# Fitting a minibinder to the carrier domain of gramicidin S synthase 1

The surface covered by this 92-residue minibinder was a mostly helical patch on the carrier domain of gramicidin S synthase 1, from Brevibacillus brevis. Isoleucine, alanine and leucine side chains lay exposed there beside a serine, with an aspartate at one edge and lysines at another.

Target sequence: APRNEIEETLVTIWQDVLGIEKIGIKDNFYALGGDSIKAIQVAARLHSYQLKLETKDLLKYPTIDQLVHYIKDSK

Starting binder: SREDEEAEVAFGRMLVRDLMRIWRRLGPRGPEVFRPDPRYINELMLGLFRRFEVLMEEYQRTNPPGEDPADIRENLRDVRVLRRALERWLAQ

Predicted starting complex, target first:
């Protein structure tokens, strides 16, 4: 399947913030060891890629595939 | 919306808990540890704490006097400590 630039960015950010090499797009951020501090770091890094995500959105959409869908829909 | 407020409250409770735990260990240097941009991250946290404080104060106003849930009082005390510390740090 074609690669999604937003998906690739989220995978990279989650790998770095969580310290995990294998990240599946259906893995739950908090089940992988995420917390509110790490969620803020994710949001801050996405901001540097000019992608807007509020930290509360990571509670509502805790997987990469949900976040990608949400980000694309909320232009 | 109601869903957005619920998410804001849930996240705020997590953030207060998590940051209080970290800052007890780190003391006044707590705001300095976040990378790559501690000012930006602390500004994000300040905004979240201000919003959380407003929501908790609204909850407090809708309860009979002296009958607040203990967790609301604890959350308000803690978020105010964190907010004031962040305001001082960012003012530097």
């Amino acid at each position: 399947a074609p690669r999604n630039e937003i998906e690739e960015t989220l995978v990279t950010i989650w790998q770095d913030v969580l310290g995990i090499e294998k990240i599946g797009i259906k893995d739950n951020f908090y089940a992988l060891g995420g917390d509110s501090i790490k969620a803020i770091q994710v949001a801050a890094r996405l901001h540097s890629y000019q992608l807007k995500l509020e930290t509360k959105d990571l509670l509502k959409y805790p997987t990469i595939d949900q976040l990608v869908h949400y980000i694309k829909d909320s232009k | 919306s109601r869903e957005d407020e619920e998410a804001e409250v849930a996240f705020g409770r997590m953030l207060v808990r998590d940051l209080m735990r970290i800052w007890r260990r780190l003391g006044p240097r707590g705001p300095e540890v976040f990378r790559p941009d501690p000012r930006y991250i602390n500004e994000l946290m300040l905004g979240l704490f201000r919003r959380f404080e407003v929501l908790m104060e609204e909850y407090q106003r809708t309860n009979p006097p002296g009958e607040d849930p203990a967790d609301i009082r604890e959350n308000l005390r803690d978020v105010r400590v964190l907010r004031r510390a962040l305001e001082r740090w960012l003012a530097q």

All structures and binding outcomes here were computed, and none was measured in an experiment.

In the starting model, the binder's helix 1 ran from target K56 and K60 across to target I37, while helix 3 lay against target I40 and A44. Each variant was built on the running best and compared with it. Substitutions always refer to the binder.

## Helix 1 and its surroundings

F11E/F34M made predicted binding much weaker. Binder F11 had nestled among target S36, A39, I40, T55 and L59, and binder F34, in helix 2, had touched target I37. The variant could not be placed on the target with confidence. A charged glutamate probably suited the largely nonpolar site of F11 poorly, although F34M may have contributed.

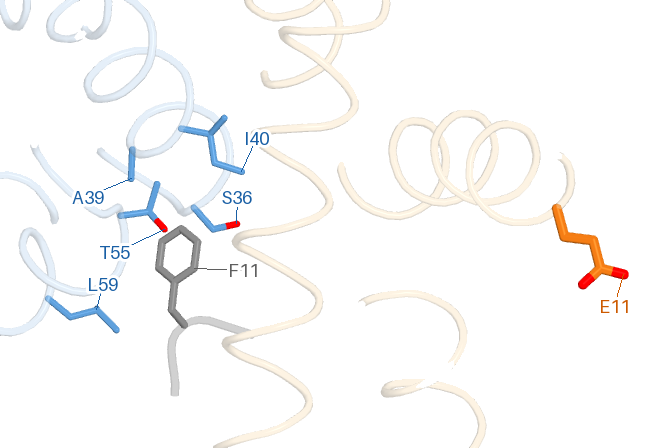
F11E laid onto the earlier pose beside target S36, A39, I40, T55 and L59, with the old side chain in gray, the new one in orange and target residues in blue. These views use one predicted model apiece and draw its polar contacts as dashes; the text follows the consensus of the predictions, so the two can differ.

With P64A, predicted binding was essentially unchanged. Neither proline nor alanine at this loop position had a lasting contact with the target, and the starting design remained the running best.

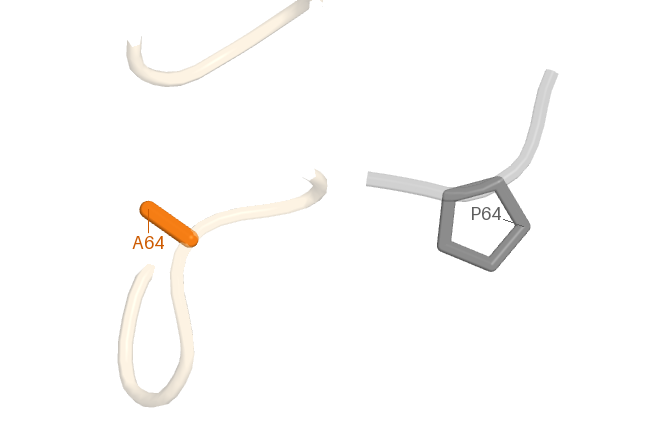
P64A, with the old binder laid onto the new pose and no target residue near enough to draw.

Predicted binding was far weaker for D4E/D18I/R35I. Binder D4 had formed a salt bridge with target K60, and binder R35 had only grazed target Q41. Binder D18, despite sitting near the like charge of target D35, had hydrogen-bonded to both the side chain and backbone of target S36. Isoleucine cannot make those bonds, which may explain why no reliable pose emerged, but the other substitutions were not ruled out.

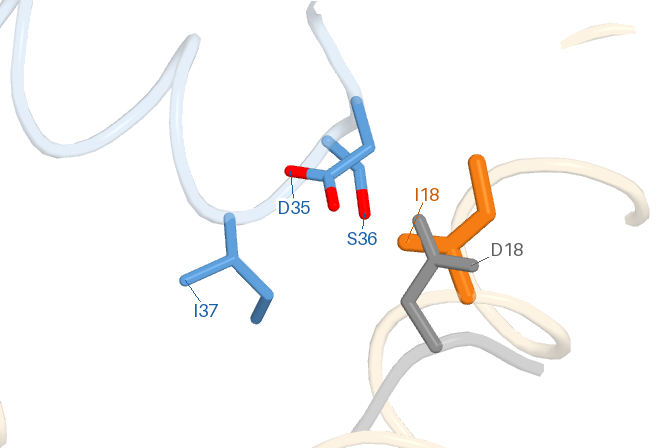
D18I laid onto the earlier pose, near target D35, S36 and I37.

A7T/E8K gave weaker predicted binding. Binder A7 had rested against target K56 and K60, and binder E8 against K56, but the variant's placement was uncertain. Lysine beside lysine may have been repulsive, and threonine is less comfortable in a helix than alanine.

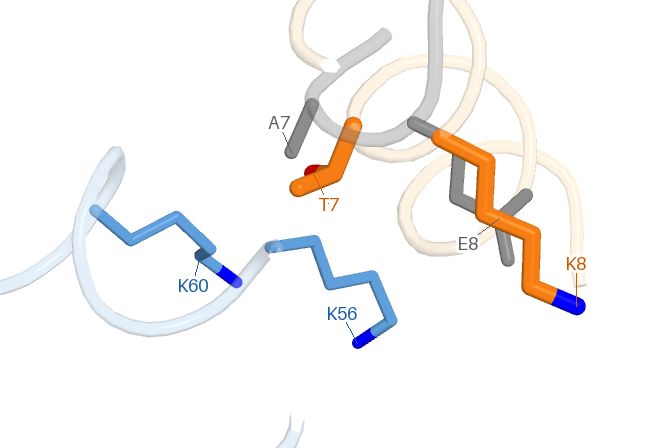
A7T and E8K beside target K56 and K60.

E8K/D18A left predicted binding much weaker, again without a dependable pose. Alongside the same charge reversal near target K56, it removed the carboxylate that had bonded to target S36. The larger drop than with A7T/E8K was consistent with those hydrogen bonds mattering.

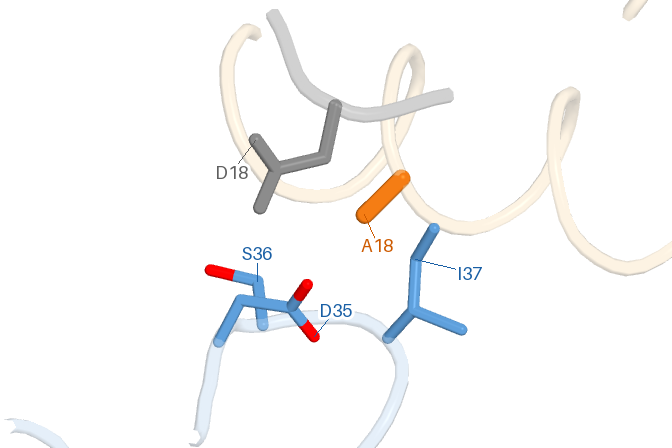
D18A next to target D35, S36 and I37.

For A10L/D18L/M45Y, too, predicted binding was far weaker. Binder A10 had just brushed target L59, and binder M45 had leaned on target I40, so larger side chains might have crowded either spot. The complex was too uncertain to tell. Isoleucine, alanine and leucine at binder position 18 had now all accompanied large losses, suggesting a need for a polar group there, though none was tried alone.

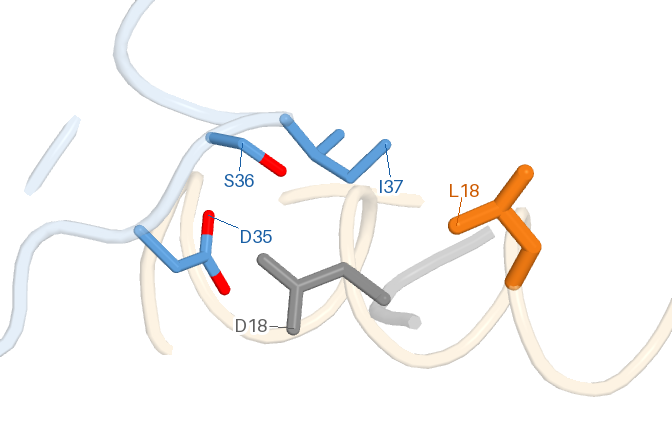
D18L laid onto the earlier pose, with target D35, S36 and I37.

## Helix 3 and the ridge around target I40

Y40E made predicted binding much stronger, and it became the running best. The binder's tyrosine had lain against target A44 and H47, whereas the glutamate had no persistent contact. Elsewhere, binder I41 gained packing on target Q41, and binder L44 on target I40. Binder I22 and F34 lost their packing on target I37, and binder M14 lost a backbone hydrogen bond to target S36. Removing the bulky ring perhaps let helix 3 settle more favorably, so the benefit appeared to be indirect.

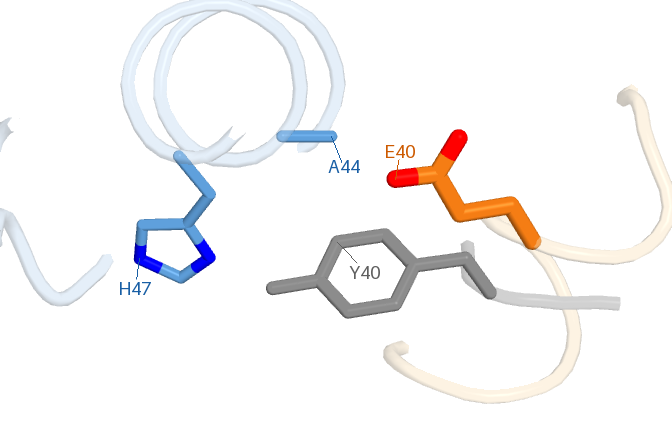
Y40E near target A44 and H47.

Predicted binding became weaker with I41L. Both isoleucine and leucine touched target I40 and Q41, so the contacts did not explain the difference. Isoleucine's branch near the backbone may simply have fitted better.

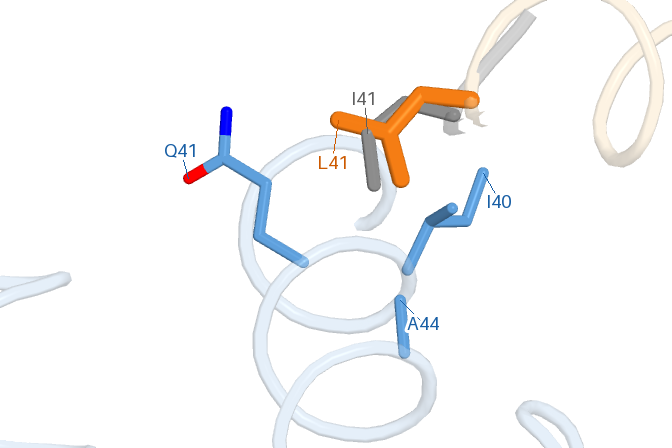
I41L against target I40, Q41 and A44.

## The nonpolar center and a neighboring loop

A10H/L15N/L48V resulted in far weaker predicted binding. Binder L15 had covered target S36 and I40, binder L48 had also met I40, and binder A10 had skimmed target L59. No trustworthy pose was found. A polar asparagine and a shorter valine plausibly stripped nonpolar cover from target I40, though the histidine could also have interfered.

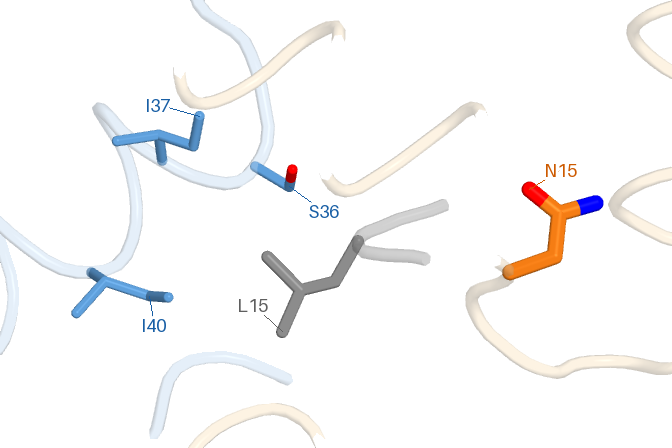
L15N laid onto the earlier pose, beside target S36, I37 and I40.

Much weaker predicted binding also followed F11H/M14T. In the running best, binder F11 lay against target S36, A39, I40 and T55, while binder M14 reached target Y30, S36 and L59. Both replacements were smaller and more polar, and the variant had no convincing placement. Together with the earlier variant containing F11E, this suggested that the patch needed substantial hydrophobic side chains.

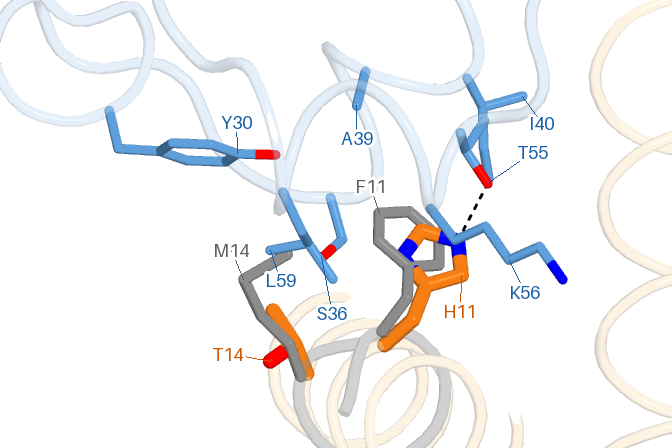
F11H and M14T among target Y30, S36, A39, I40, T55, K56 and L59.

With D37Y/Y59R, predicted binding was stronger, and both substitutions joined the running best. Binder D37, in a loop, had only brushed target I37 and Q41, but the tyrosine packed against I37. Binder position 59, in helix 3, made no stable contact before or after. An aromatic ring meeting an exposed isoleucine was the likelier explanation, although neither substitution was tested separately.

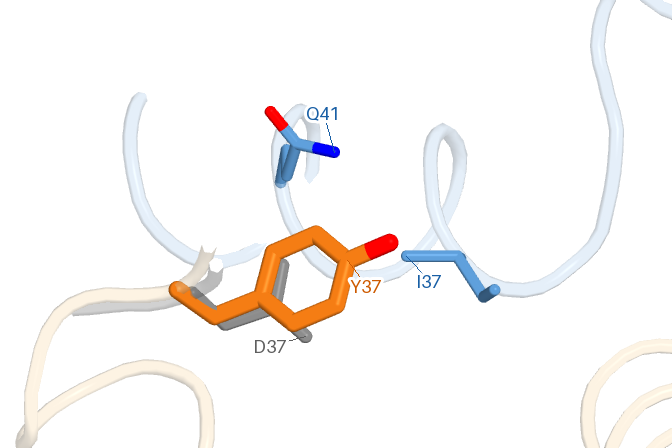
D37Y beside target I37 and Q41.

D4P/L15I made predicted binding far weaker. Proline could not preserve binder D4's salt bridge to target K60 and may have disturbed the start of helix 1. Isoleucine kept binder position 15 nonpolar but changed the shape that had fitted target S36 and I40. Without a credible pose, the two effects could not be separated.

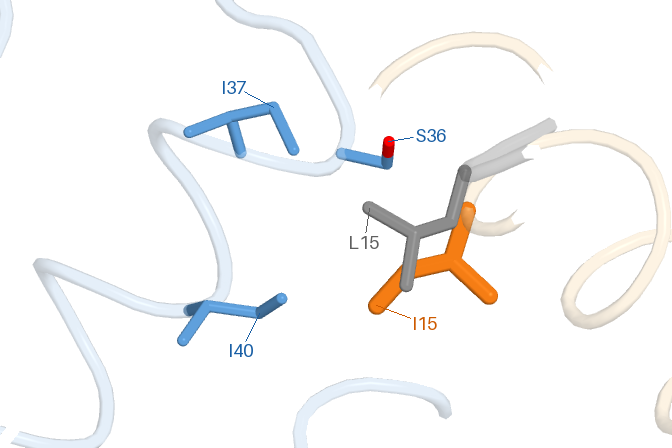
L15I near target S36, I37 and I40.

## The rim, from target D35 to T55

Predicted binding stayed about the same for I22R/N42L/L44Q. Binder I22 had scarcely reached target I37, whereas arginine lay along it and formed a salt bridge with target D35. Binder M45 also gained contact with target I37. However, binder L44 had packed on target I40 and A44, and the glutamine only grazed I40. Binder position 42 remained out of steady contact. Gains and losses may have canceled, and the variant was not kept.

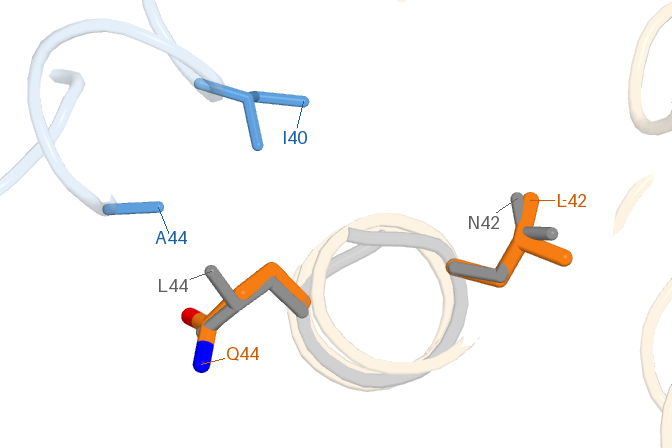
L44Q and N42L, with target I40 and A44.

I22R/V81L likewise left predicted binding about level. The arginine again paired with target D35 and touched target I37, while binder position 81, in helix 4, had no regular target contact with either side chain. Since binder L44 was intact this time, the salt bridge itself seemed to add little, perhaps because exposed charges are already well solvated by water. The running best stood.

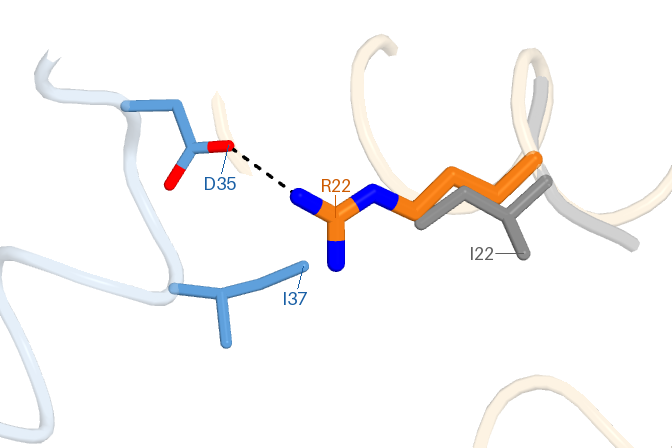
I22R beside target D35 and I37.

E58R/D78N brought no appreciable change in predicted binding and was not carried forward. These binder positions, in helices 3 and 4, did not engage the target before or after, which probably explained their tolerance of altered charge.

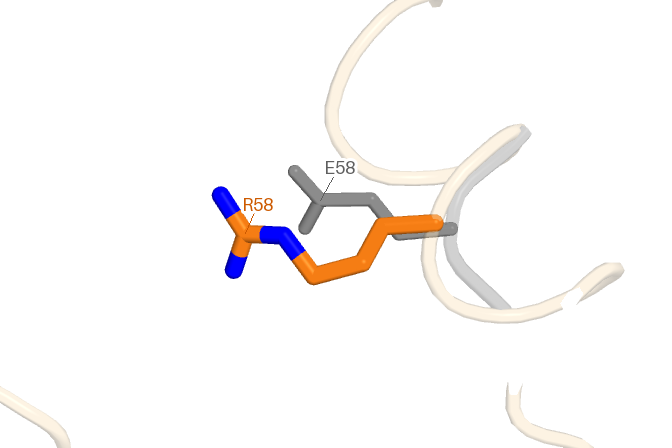
E58R, with no target residue close enough to be shown.

For I22R/L48E/F49L, predicted binding was stronger, making it the running best. Binder R22 made its familiar contacts with target D35 and I37. Binder L48 had packed on target I40, and the glutamate kept that contact while also reaching target T55 and hydrogen-bonding to it. Binder position 49 had no steady contact either way. Meanwhile, binder M45 gained target I37 and binder I41 lost target I40. Because earlier variants with I22R had been neutral, L48E was a plausible contributor, its methylenes meeting the isoleucine and its tip meeting the threonine. It was never isolated from its companions.

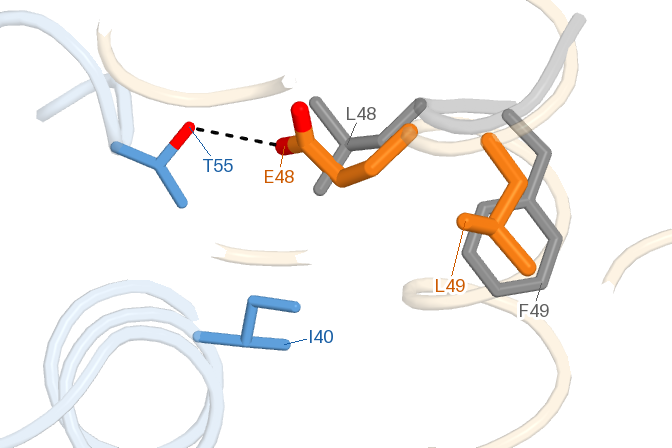
L48E and F49L, with target I40 and T55.

A7Y/L44F produced roughly the same predicted binding and was not adopted. Binder Y7 touched target L59 and K60, where the alanine had touched K56 and K60. Binder F44 extended beyond the leucine's contact with target I40 to reach target A43, A44 and T55. Both rings were accommodated, but the broader contact brought no clear benefit.

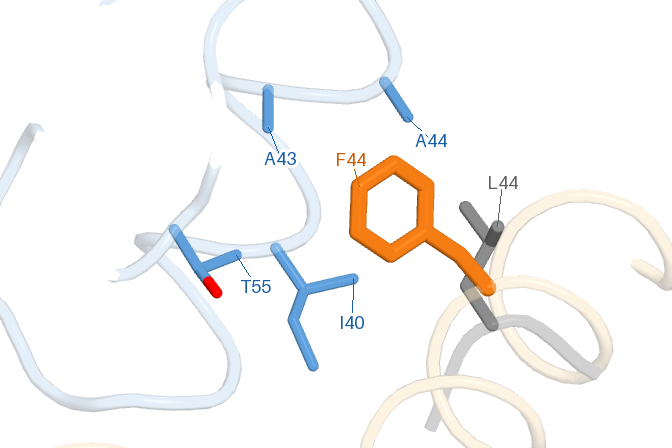
L44F against target I40, A43, A44 and T55.

## What this surface wants from a binder

The best design overall carried I22R/D37Y/Y40E/L48E/F49L/Y59R. Its predicted binding was much stronger than that of the starting design, and its interface was modelled with confidence.

Final binder: SREDEEAEVAFGRMLVRDLMRRWRRLGPRGPEVFRPYPREINELMLGELRRFEVLMEERQRTNPPGEDPADIRENLRDVRVLRRALERWLAQ

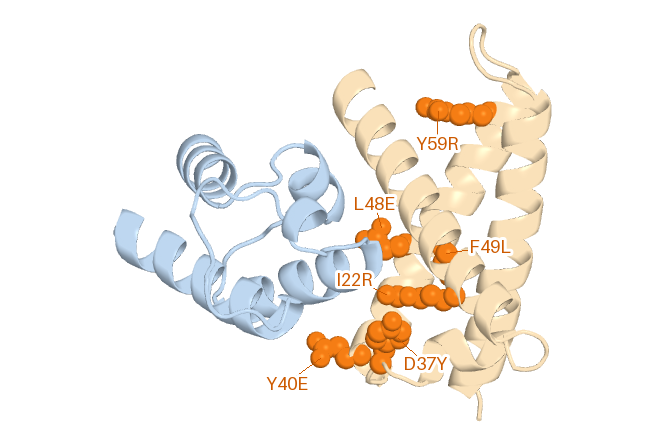
The whole final complex, with the target in pale blue, the binder in pale orange and side chains that differ from the start as orange spheres.

The predictions favored a hydrophobic center, with binder F11, M14 and L15 covering the patch around target S36, I40 and L59, and binder L44 and M45 meeting I40 from helix 3. Shape counted too, since isoleucine outperformed leucine at binder position 41, beside target Q41. At binder position 40, glutamate was strongly preferred to tyrosine, even though it made no lasting contact.

Around that center, the favored design kept binder D18 hydrogen-bonded to target S36, and the acidic binder D4 and E8 near target K60 and K56. It placed a tyrosine from binder position 37 on target I37, and a glutamate from binder position 48 beside target T55. Arginine at binder position 22 paired with target D35 but showed no clear benefit of its own.

The predictions argued against smaller or polar side chains at binder positions 11, 14 and 15, nonpolar ones at 18, lysine at 8, and proline at 4 combined with isoleucine at 15. Those cautions all came from combined substitutions, so they were less certain for any single position.